The binder covers a largely helical surface of a MerR family transcriptional regulator from Paenibacillus, where aromatic and aliphatic side chains lie among polar and charged groups. The starting design is a minibinder of 74 residues that meets this surface with its second and third helices. All structures and effects described here are computed predictions for the interface, and none is measured.

Target sequence: MALRPADIARKLNISTSSLRHYEEWGLIPPVERSSNGYRIYTDLHVAYFECIRAMADGFGLLLTAEVLKNLQANQVGLAFWVVNEAQSSLHKEKIVFEETIKMIRETPPEAQRRNLTMKDIAKETGIPTTTIRYWEKVGLLSIPRSSDNNYRMFDQDHIRQIRVVHALKTSPYVYTYSLNGIKEIIQGLDFNDADKIKKISLDYQNHLDRINQLQMKGVRYLYRLCELLELVS

Starting binder: SELEKVIEEYKQALALAKALGVKEEKFYERVYKEAKMSIKLAKDEDPEKAKEYLKDFKDSLKELIAEVKEAQAQ

Modelled complex:
């Protein structure tokens, strides 16, 4: 039975313009037109729409598009490896963040340093001075200057901030970690308040867990679509 | 529209970033591609989310422009 765009949009809780965007982007099979020029969607098109909606929340639209274009090119193996790489990257992000928080919490009080230079910071963190200056320029860091010689005066909390910025900037989930998102996390940090560090760590871990669950839902719908296309056994 | 202006500005800044060898240009290219799609979908489905995405996209553009200017000064 031919399916009208409005019925599909209502079923999937999306707009009819979204269906047209998916078509324009090449994410679904060719759409036939009625004698009056109206689009005619099939049950296969609906399965594609369902897959796009299920995958986008956990993988993003760009990766979802790559996967579906590979399916349409009969390249299911490549599509699955693209998904696998994305899941591997999420796992690496989880590990990097956990290590960063552990390092921040385990820095002993006797290691608290003051009046460190930019050179000292770059040596300790391994992060280039140009990158650190850039982060200051865009508001990710705020380093006081000496009234005597106008040199930057870094302390132990600035090292901790730099390490958190570095961990967040290496995230593969670009639309989740905008400049504003990173600033909000840094503004909420208080390295002298263990409860605040614990809360930020828990919030971020919950965020990664949610993404992981959304990715698993996306994989379920991807595999269902592949069964309908007879691309898997 | 405001989105179309940002898209064009971002496209131009990204082209300069690629030509100048800006360190994180591949990251910005992914942001550009993802934001174009996600903002267009959100405008009709969740206008408040679309405003948030557009703000984040604009902030990313400012960051990219700053990196381009720094590379030009070298």
């Amino acid at each position: 039975m031919a399916l009208r765009p409005a019925d599909i949009a209502r079923k999937l809780n999306i707009s009819t313009s979204s269906l047209r965007h998916y078509e324009e982007w090449g994410l679904i099979p060719p759409v036939e037109r009625s004698s009056n020029g109206y689009r005619i969607y099939t049950d296969l098109h609906v399965a594609y729409f369902e897959c796009i909606r299920a995958m986008a929340d956990g993988f993003g639209l760009l990766l979802t598009a790559e996967v579906l274009k590979n399916l349409q090119a009969n390249q299911v193996g490549l599509a699955f490896w693209v998904v696998n790489e994305a899941q591997s990257s999420l796992h690496k992000e989880k590990i990097v963040f956990e290590e960063t928080i552990k390092m921040i919490r385990e820095t002993p009080p006797e290691a608290q340093r003051r009046n460190l230079t930019m050179k000292d910071i770059a040596k300790e963190t391994g992060i280039p001075t140009t990158t650190i200056r850039y982060w200051e320029k865009v508001g990710l860091l705020s380093i006081p200057r000496s009234s005597d010689n106008n040199y930057r005066m870094f302390d132990q909390d600035h090292i901790r901030q730099i390490r958190v910025v570095h961990a967040l900037k290496t995230s593969p989930y670009v639309y989740t970690y905008s400049l504003n998102g990173i600033k909000e996390i840094i503004q909420g940090l208080d390295f002298n308040d263990a409860d605040k560090i614990k809360k930020i760590s828990l919030d971020y871990q919950n965020h990664l867990d949610r993404i992981n669950q959304l990715q698993m839902k996306g994989v379920r719908y991807l595999y269902r679509l592949c069964e309908l296309l007879e691309l898997v056994s | 529209s405001e989105l179309e202006k940002v898209i064009e500005e971002y496209k131009q800044a990204l082209a300069l970033a690629k030509a100048l060898g800006v360190k994180e240009e591949k990251f910005y290219e992914r942001v550009y591609k993802e934001a174009k799609m996600s903002i267009k979908l959100a405008k009709d489905e969740d206008p408040e989310k679309a405003k948030e995405y557009l703000k984040d996209f604009k902030d990313s553009l400012k960051e990219l422009i700053a990196e381009v200017k720094e590379a030009q000064a070298q």

Each mutant is built on and compared with the parent, the best design up to that point. Changes always refer to the binder.

## p.Glu45Leu

Binder Glu45, in helix 2, touches target Ile14, hydrogen-bonds to Ser18 and forms a salt bridge with Arg53. Modeling suggests that, upon p.Glu45Leu, the binder loses much of its affinity. No reliable placement emerges, probably because leucine can make neither polar interaction.

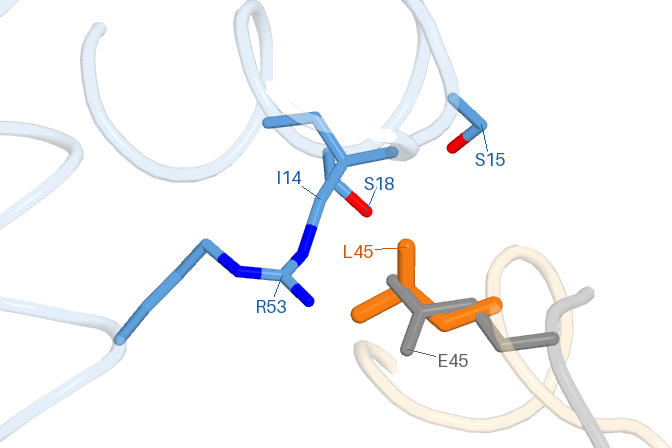
The p.Glu45Leu site, with the old side chain in gray, the new one in orange, and target Ile14, Ser15, Ser18 and Arg53 in blue. Only one of the repeated predictions is pictured each time, with dashes for its possible hydrogen bonds; only those that persist from model to model count as bonds in the text.

## p.Lys23Arg/p.Glu34Phe

Binder Lys23, in a loop, grazes target Pro128. Binder Glu34, in helix 2, lies against target Gly60 and Leu61 and hydrogen-bonds to the backbone of Leu61 and Leu62. The double change is predicted to compromise affinity. The binder sits differently, with Arg23 on target Tyr134 and Phe34 on target Val174 and Tyr177. Losing the backbone bonds may contribute, although neither change is isolated.

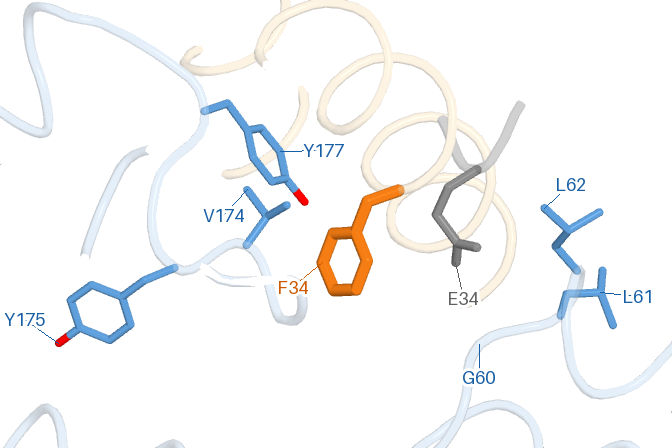
The p.Glu34Phe site with target Gly60, Leu61, Leu62, Val174 and Tyr177.

## p.Leu41Phe

Binder Leu41, in helix 2, nestles among target Ser18, His21, Tyr22, Trp25 and Leu61. Relative to the parent, p.Leu41Phe makes the predicted interaction far weaker. The mutant cannot be placed with confidence, suggesting that the ring is too bulky for this pocket.

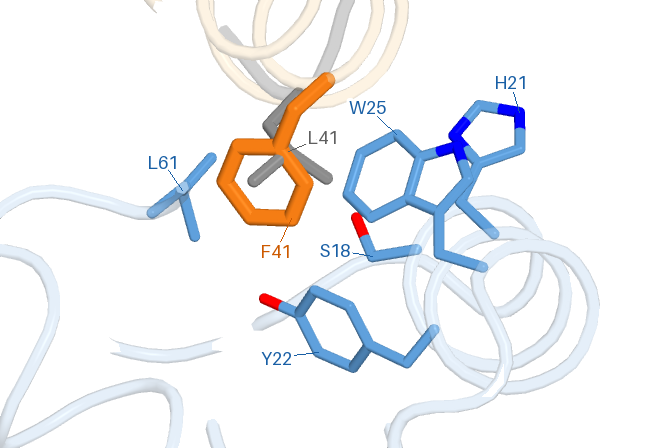
The p.Leu41Phe site with target Ser18, His21, Tyr22, Trp25 and Leu61.

## p.Met37Trp/p.Glu67Tyr

Binder Met37, in helix 2, rests on target Trp25 and Leu61, while binder Glu67, in helix 3, brushes target Tyr134. Computed scoring places the mutant below the parent. Trp37 keeps both contacts and adds target Ala65, Tyr67 skims target Thr131, and binder Glu45 loses its salt bridge to target Arg53. The large indole may displace helix 2, but either change could be responsible.

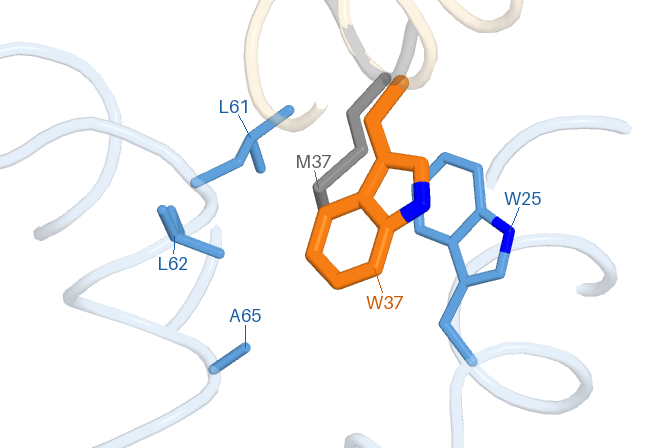
The p.Met37Trp site with target Trp25, Leu61, Leu62 and Ala65.

## p.Lys33Leu

Binder Lys33, in helix 2, lies against target Leu62. Following p.Lys33Leu, predicted affinity increases, and this mutant becomes the parent. Leu33 touches the same target leucine, which plausibly prefers a wholly nonpolar neighbor to a charged one.

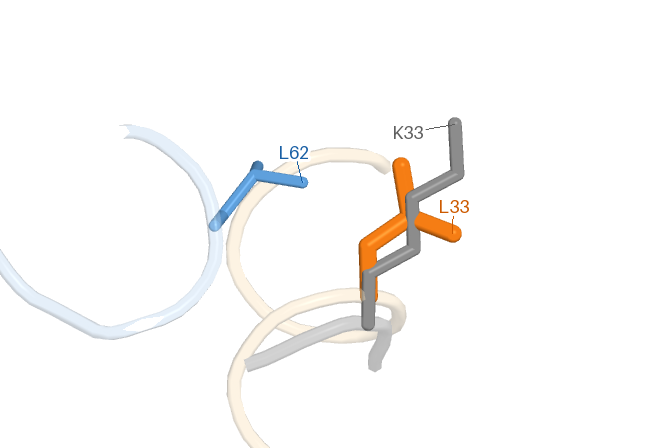
The p.Lys33Leu site with target Leu62.

## p.Leu3Phe/p.Glu34Asn

Binder Leu3, in helix 1, has no consistent target contact, whereas Glu34 bonds to the backbone of target Leu61 and Leu62. The pair is expected to strongly disfavor complex formation. Asn34 only grazes target Leu61, Leu62 and Tyr177. Its shorter side chain may fall short of the backbone here, or Phe3 may disturb the binder's own packing.

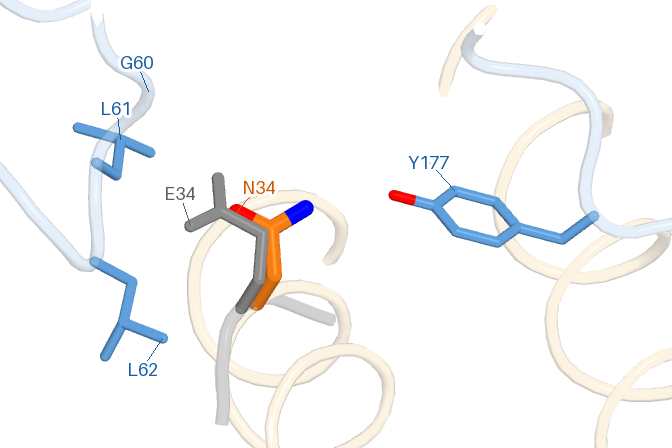
The p.Glu34Asn site with target Gly60, Leu61, Leu62 and Tyr177.

## p.Glu45Phe

In this parent, binder Glu45 engages target Ile14, Ser18 and Arg53 and also hydrogen-bonds to the Ser15 backbone. Modeling suggests that, upon p.Glu45Phe, the binder suffers a large loss of affinity. As with leucine, no dependable arrangement is found, which points to a need for polar chemistry here.

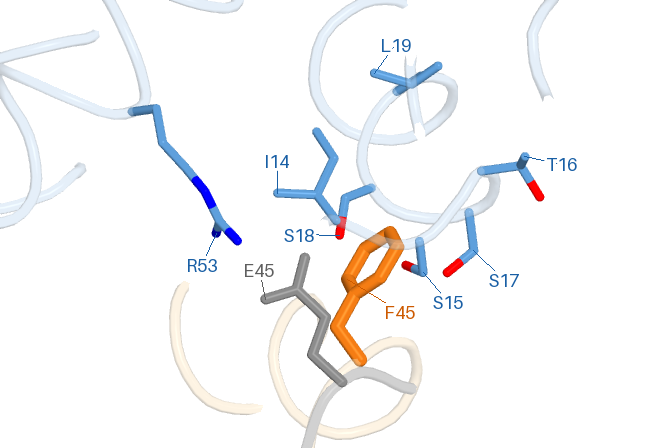
The p.Glu45Phe mutant laid onto the earlier design's pose, with target Ile14, Ser15, Ser18 and Arg53.

## p.Glu34Gln/p.Asp59Met

Binder Glu34 holds the backbone of target Leu61 and Leu62, and binder Asp59, in helix 3, just reaches target Leu179. These changes are predicted to compromise affinity severely. Gln34 touches target Leu62 without the backbone bonds, and Met59 meets target Ser178. Binder Lys40 gains target His21, but binder Asp56 and Glu63 leave target Ser178 and Tyr134, respectively. The missing bonds are a plausible cause, though Met59 may share responsibility.

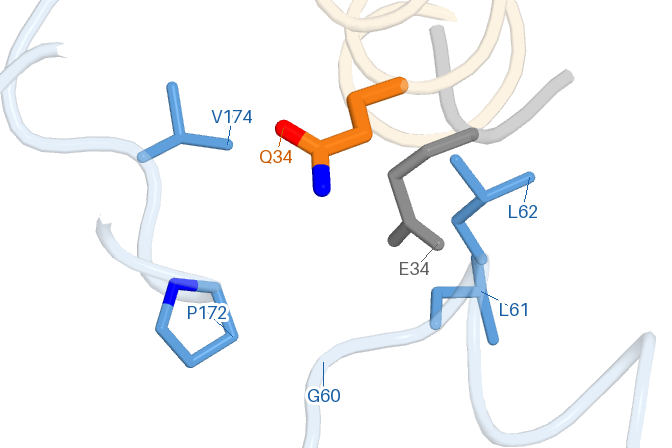
The p.Glu34Gln site with target Gly60, Leu61, Leu62, Pro172 and Val174.

## p.Arg30Ala/p.Asp59Asn/p.Glu63Asp

Binder Arg30, in helix 2, contacts target Leu62. In binder helix 3, Asp59 grazes target Leu179, and Glu63 touches target Tyr134 and forms a salt bridge with Lys169. Together the changes make the modeled interaction neither stronger nor weaker, and the parent is kept. Ala30 and Asp63 retain only glancing contacts, and Asn59 has no steady one. Binder Met37 gains target Leu62, while binder Asp56 loses target Ser178. The trimmed contacts appear dispensable in this setting.

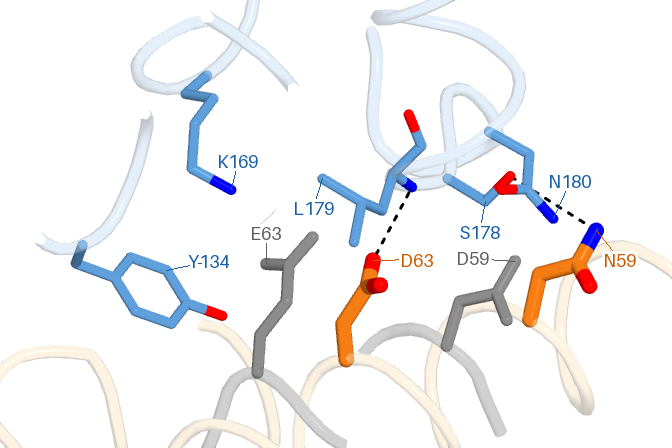
The p.Glu63Asp/p.Asp59Asn sites with target Tyr134, Lys169, Ser178 and Leu179.

## p.Glu24Arg/p.Asp56Asn

Binder Glu24, in a loop, has no stable target contact, and Asp56, in helix 3, rests on target Ser178. Computed scoring places the mutant above the parent, and both changes carry forward. Arg24 brushes target Lys169, Asn56 brushes target Tyr175 and Ser178, and binder Glu45 loses its bond to the target Ser15 backbone. These contacts do not explain the gain.

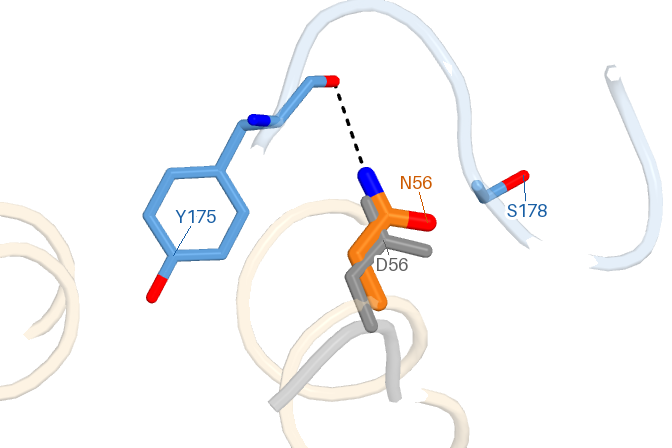
The p.Asp56Asn site with target Tyr175 and Ser178.

## p.Glu34Arg

Binder Glu34 still sits against target Gly60 and bonds to the backbone of Leu61 and Leu62. Following p.Glu34Arg, predicted affinity decreases sharply. The mutant finds no convincing position, probably because arginine is long and positive and cannot accept hydrogen bonds from backbone amides.

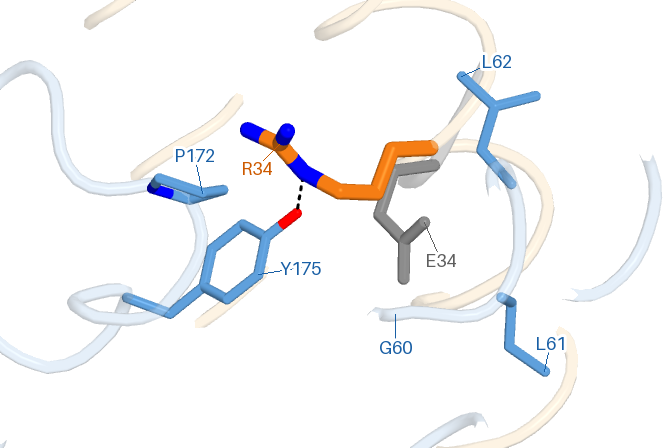
The p.Glu34Arg site with target Gly60, Leu61, Leu62, Pro172 and Tyr175.

## p.Leu41Val/p.Lys43Leu/p.Ala66Ile

Binder Leu41 occupies the pocket around target Tyr22 and Trp25, nearby binder Lys43 has no regular target contact, and Ala66, in helix 3, touches target Tyr134. The trio is expected to favor complex formation, and the mutant becomes the parent. Val41 keeps target Tyr22, Trp25 and Leu61 but gives up Ser18 and His21. Leu43 remains unengaged, and Ile66 stays on target Tyr134. Binder Met37 gains target Leu62, and binder Glu45 gains hydrogen bonds to the backbone and side chain of target Ser15. Valine may let helix 2 settle closer and isoleucine may cover the tyrosine better, but no single change can be credited.

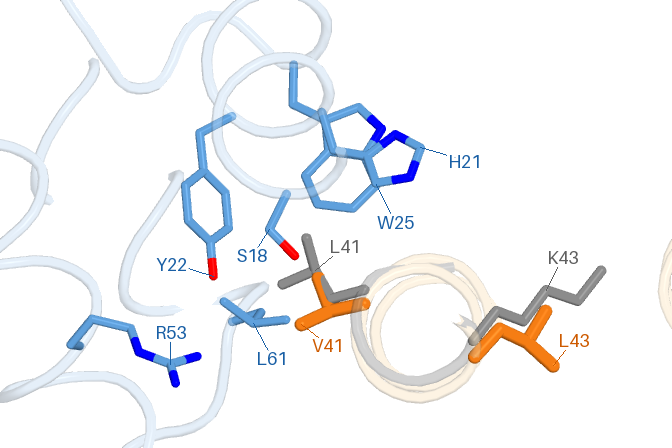
The p.Leu41Val/p.Lys43Leu sites with target Ser18, His21, Tyr22, Trp25, Arg53 and Leu61.

## p.Glu34Asn/p.Lys40Thr/p.Lys62Gln

Besides its backbone bonds, binder Glu34 now touches target Thr176 and hydrogen-bonds to Tyr177. Binder Lys40, in helix 2, lies on target His21 and Trp25, and binder Lys62, in helix 3, has no steady target partner. Modeling suggests that the mutant retains its affinity, and the parent stays. This time Asn34 bonds to the backbone of target Leu61 and Leu62, while Thr40 keeps both contacts and Gln62 reaches target Tyr134. Binder Asn56 gains a bond to the target Tyr177 backbone, and binder Asp59 engages target Tyr134 and Lys169. Asparagine thus seems tolerable when the backbone bonds survive, although the new contacts may also compensate.

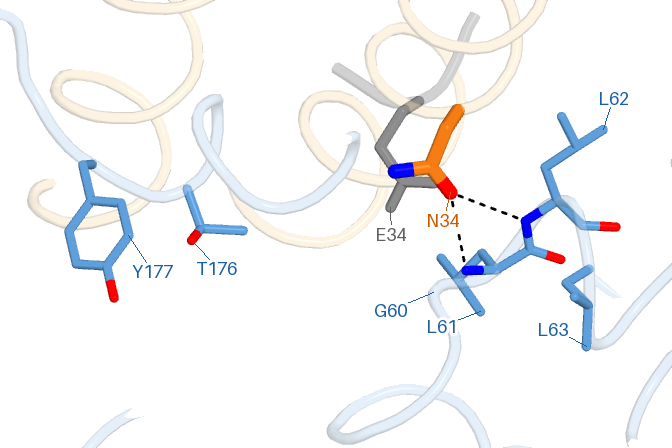
The p.Glu34Asn site with target Gly60, Leu61, Leu62, Thr176 and Tyr177.

## p.Glu34Ile

Binder Glu34 bridges the backbone of target Leu61 and Leu62 and the side chain of Tyr177. The p.Glu34Ile change is predicted to compromise affinity greatly. Ile34 touches target Leu62 and Tyr175, while binder Phe27 loses target Pro172 and binder Val41 loses target Tyr22. Nonpolar contact apparently cannot replace the hydrogen bonds that position helix 2.

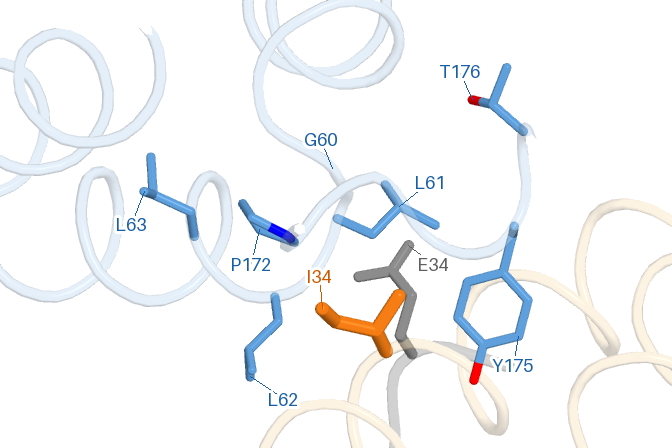
The p.Glu34Ile site with target Gly60, Leu61, Leu62, Pro172 and Tyr175.

## p.Met37Glu

Binder Met37 lies across target Trp25, Leu61 and Leu62. Relative to the parent, p.Met37Glu makes the computed interaction much weaker. Glu37 keeps target Trp25 and Leu61 and hydrogen-bonds to His21. Binder helix 3 gains contacts, but binder Phe27, Arg30 and Lys40 lose target Pro172, Leu62 and Trp25, respectively. Burying a charge in this nonpolar patch probably costs more than the new bond returns.

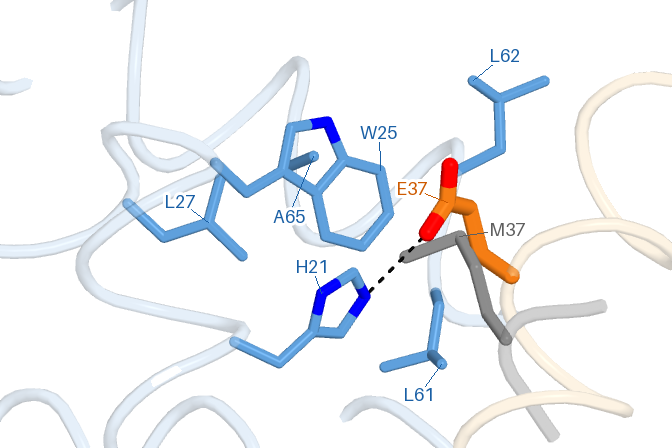
The p.Met37Glu site with target His21, Trp25, Leu61 and Leu62.

## p.Ile66Tyr

Binder Ile66 rests on target Tyr134. Computed scoring places p.Ile66Tyr about level with the parent, which is kept. Tyr66 spreads over target Arg133, Tyr134 and Lys137, and binder Glu70 forms a salt bridge with target Arg133, while binder Asp44 no longer presses against target Ser17. This edge seems to accommodate a larger residue without rewarding it.

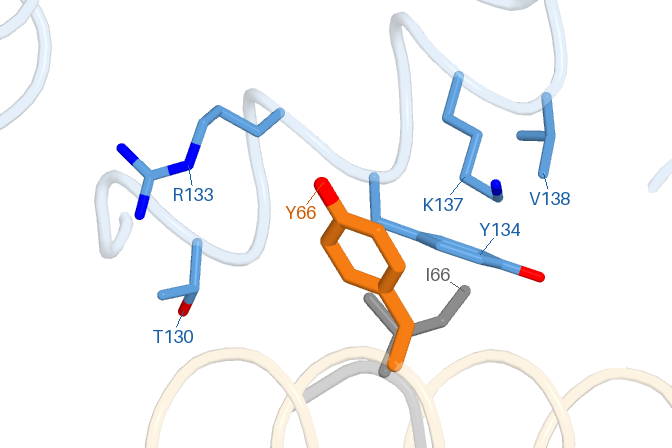
The p.Ile66Tyr site with target Arg133, Tyr134 and Lys137.

## p.Asn56Asp

Binder Asn56 hydrogen-bonds to the backbone of target Thr176 and touches Leu179. Following the reversion p.Asn56Asp, predicted affinity is maintained, and the parent stays. Asp56 returns to target Ser178, while binder Phe27 and Asp44 lose their packing against target Pro172 and Ser17. This hints that the earlier paired gain owes more to Arg24, although the background now differs.

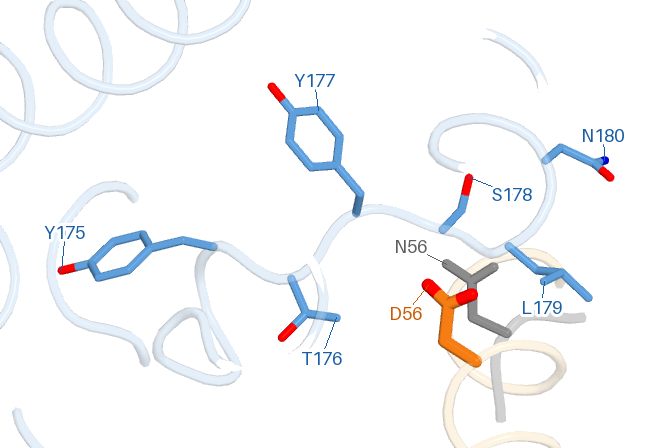
The p.Asn56Asp site with target Thr176, Tyr177, Ser178 and Leu179.

## The final design and what the predictions favor

The best design carries p.Glu24Arg/p.Lys33Leu/p.Leu41Val/p.Lys43Leu/p.Asp56Asn/p.Ala66Ile. It is predicted to be far better than the starting binder, and its interface is modeled with confidence.

Final binder: SELEKVIEEYKQALALAKALGVKREKFYERVYLEAKMSIKVALDEDPEKAKEYLKNFKDSLKELIIEVKEAQAQ

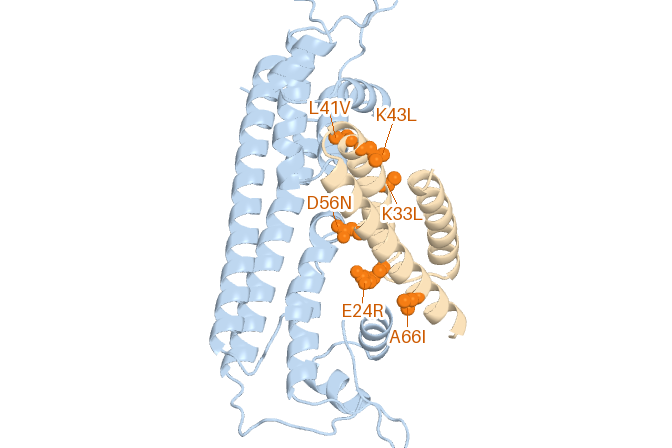
The whole final complex, with the target in pale blue, the binder in pale orange and side chains that differ from the start as orange spheres.

The predictions favor a binder whose second helix carries two polar anchors. Glu45 engages target Ser15, Ser18 and Arg53, and Glu34 bonds to target Tyr177 and the backbone of Leu61 and Leu62. Glutamate is the safest choice at both, with asparagine at 34 tolerated only in a combination that preserves the backbone bonds.

Along the same helix, the predictions favor nonpolar side chains of moderate size: Leu33 against target Leu62, Met37 over target Trp25 and Leu61, and valine or leucine at 41 beside target Tyr22. Binder helix 3 appears more permissive, accepting asparagine or aspartate at 56 and isoleucine or tyrosine at 66.

The predictions argue against hydrophobic residues at either anchor, arginine at binder position 34, glutamate at 37 and phenylalanine at 41. Less certainly, because each comes with a second change, they also disfavor glutamine at 34 and tryptophan at 37.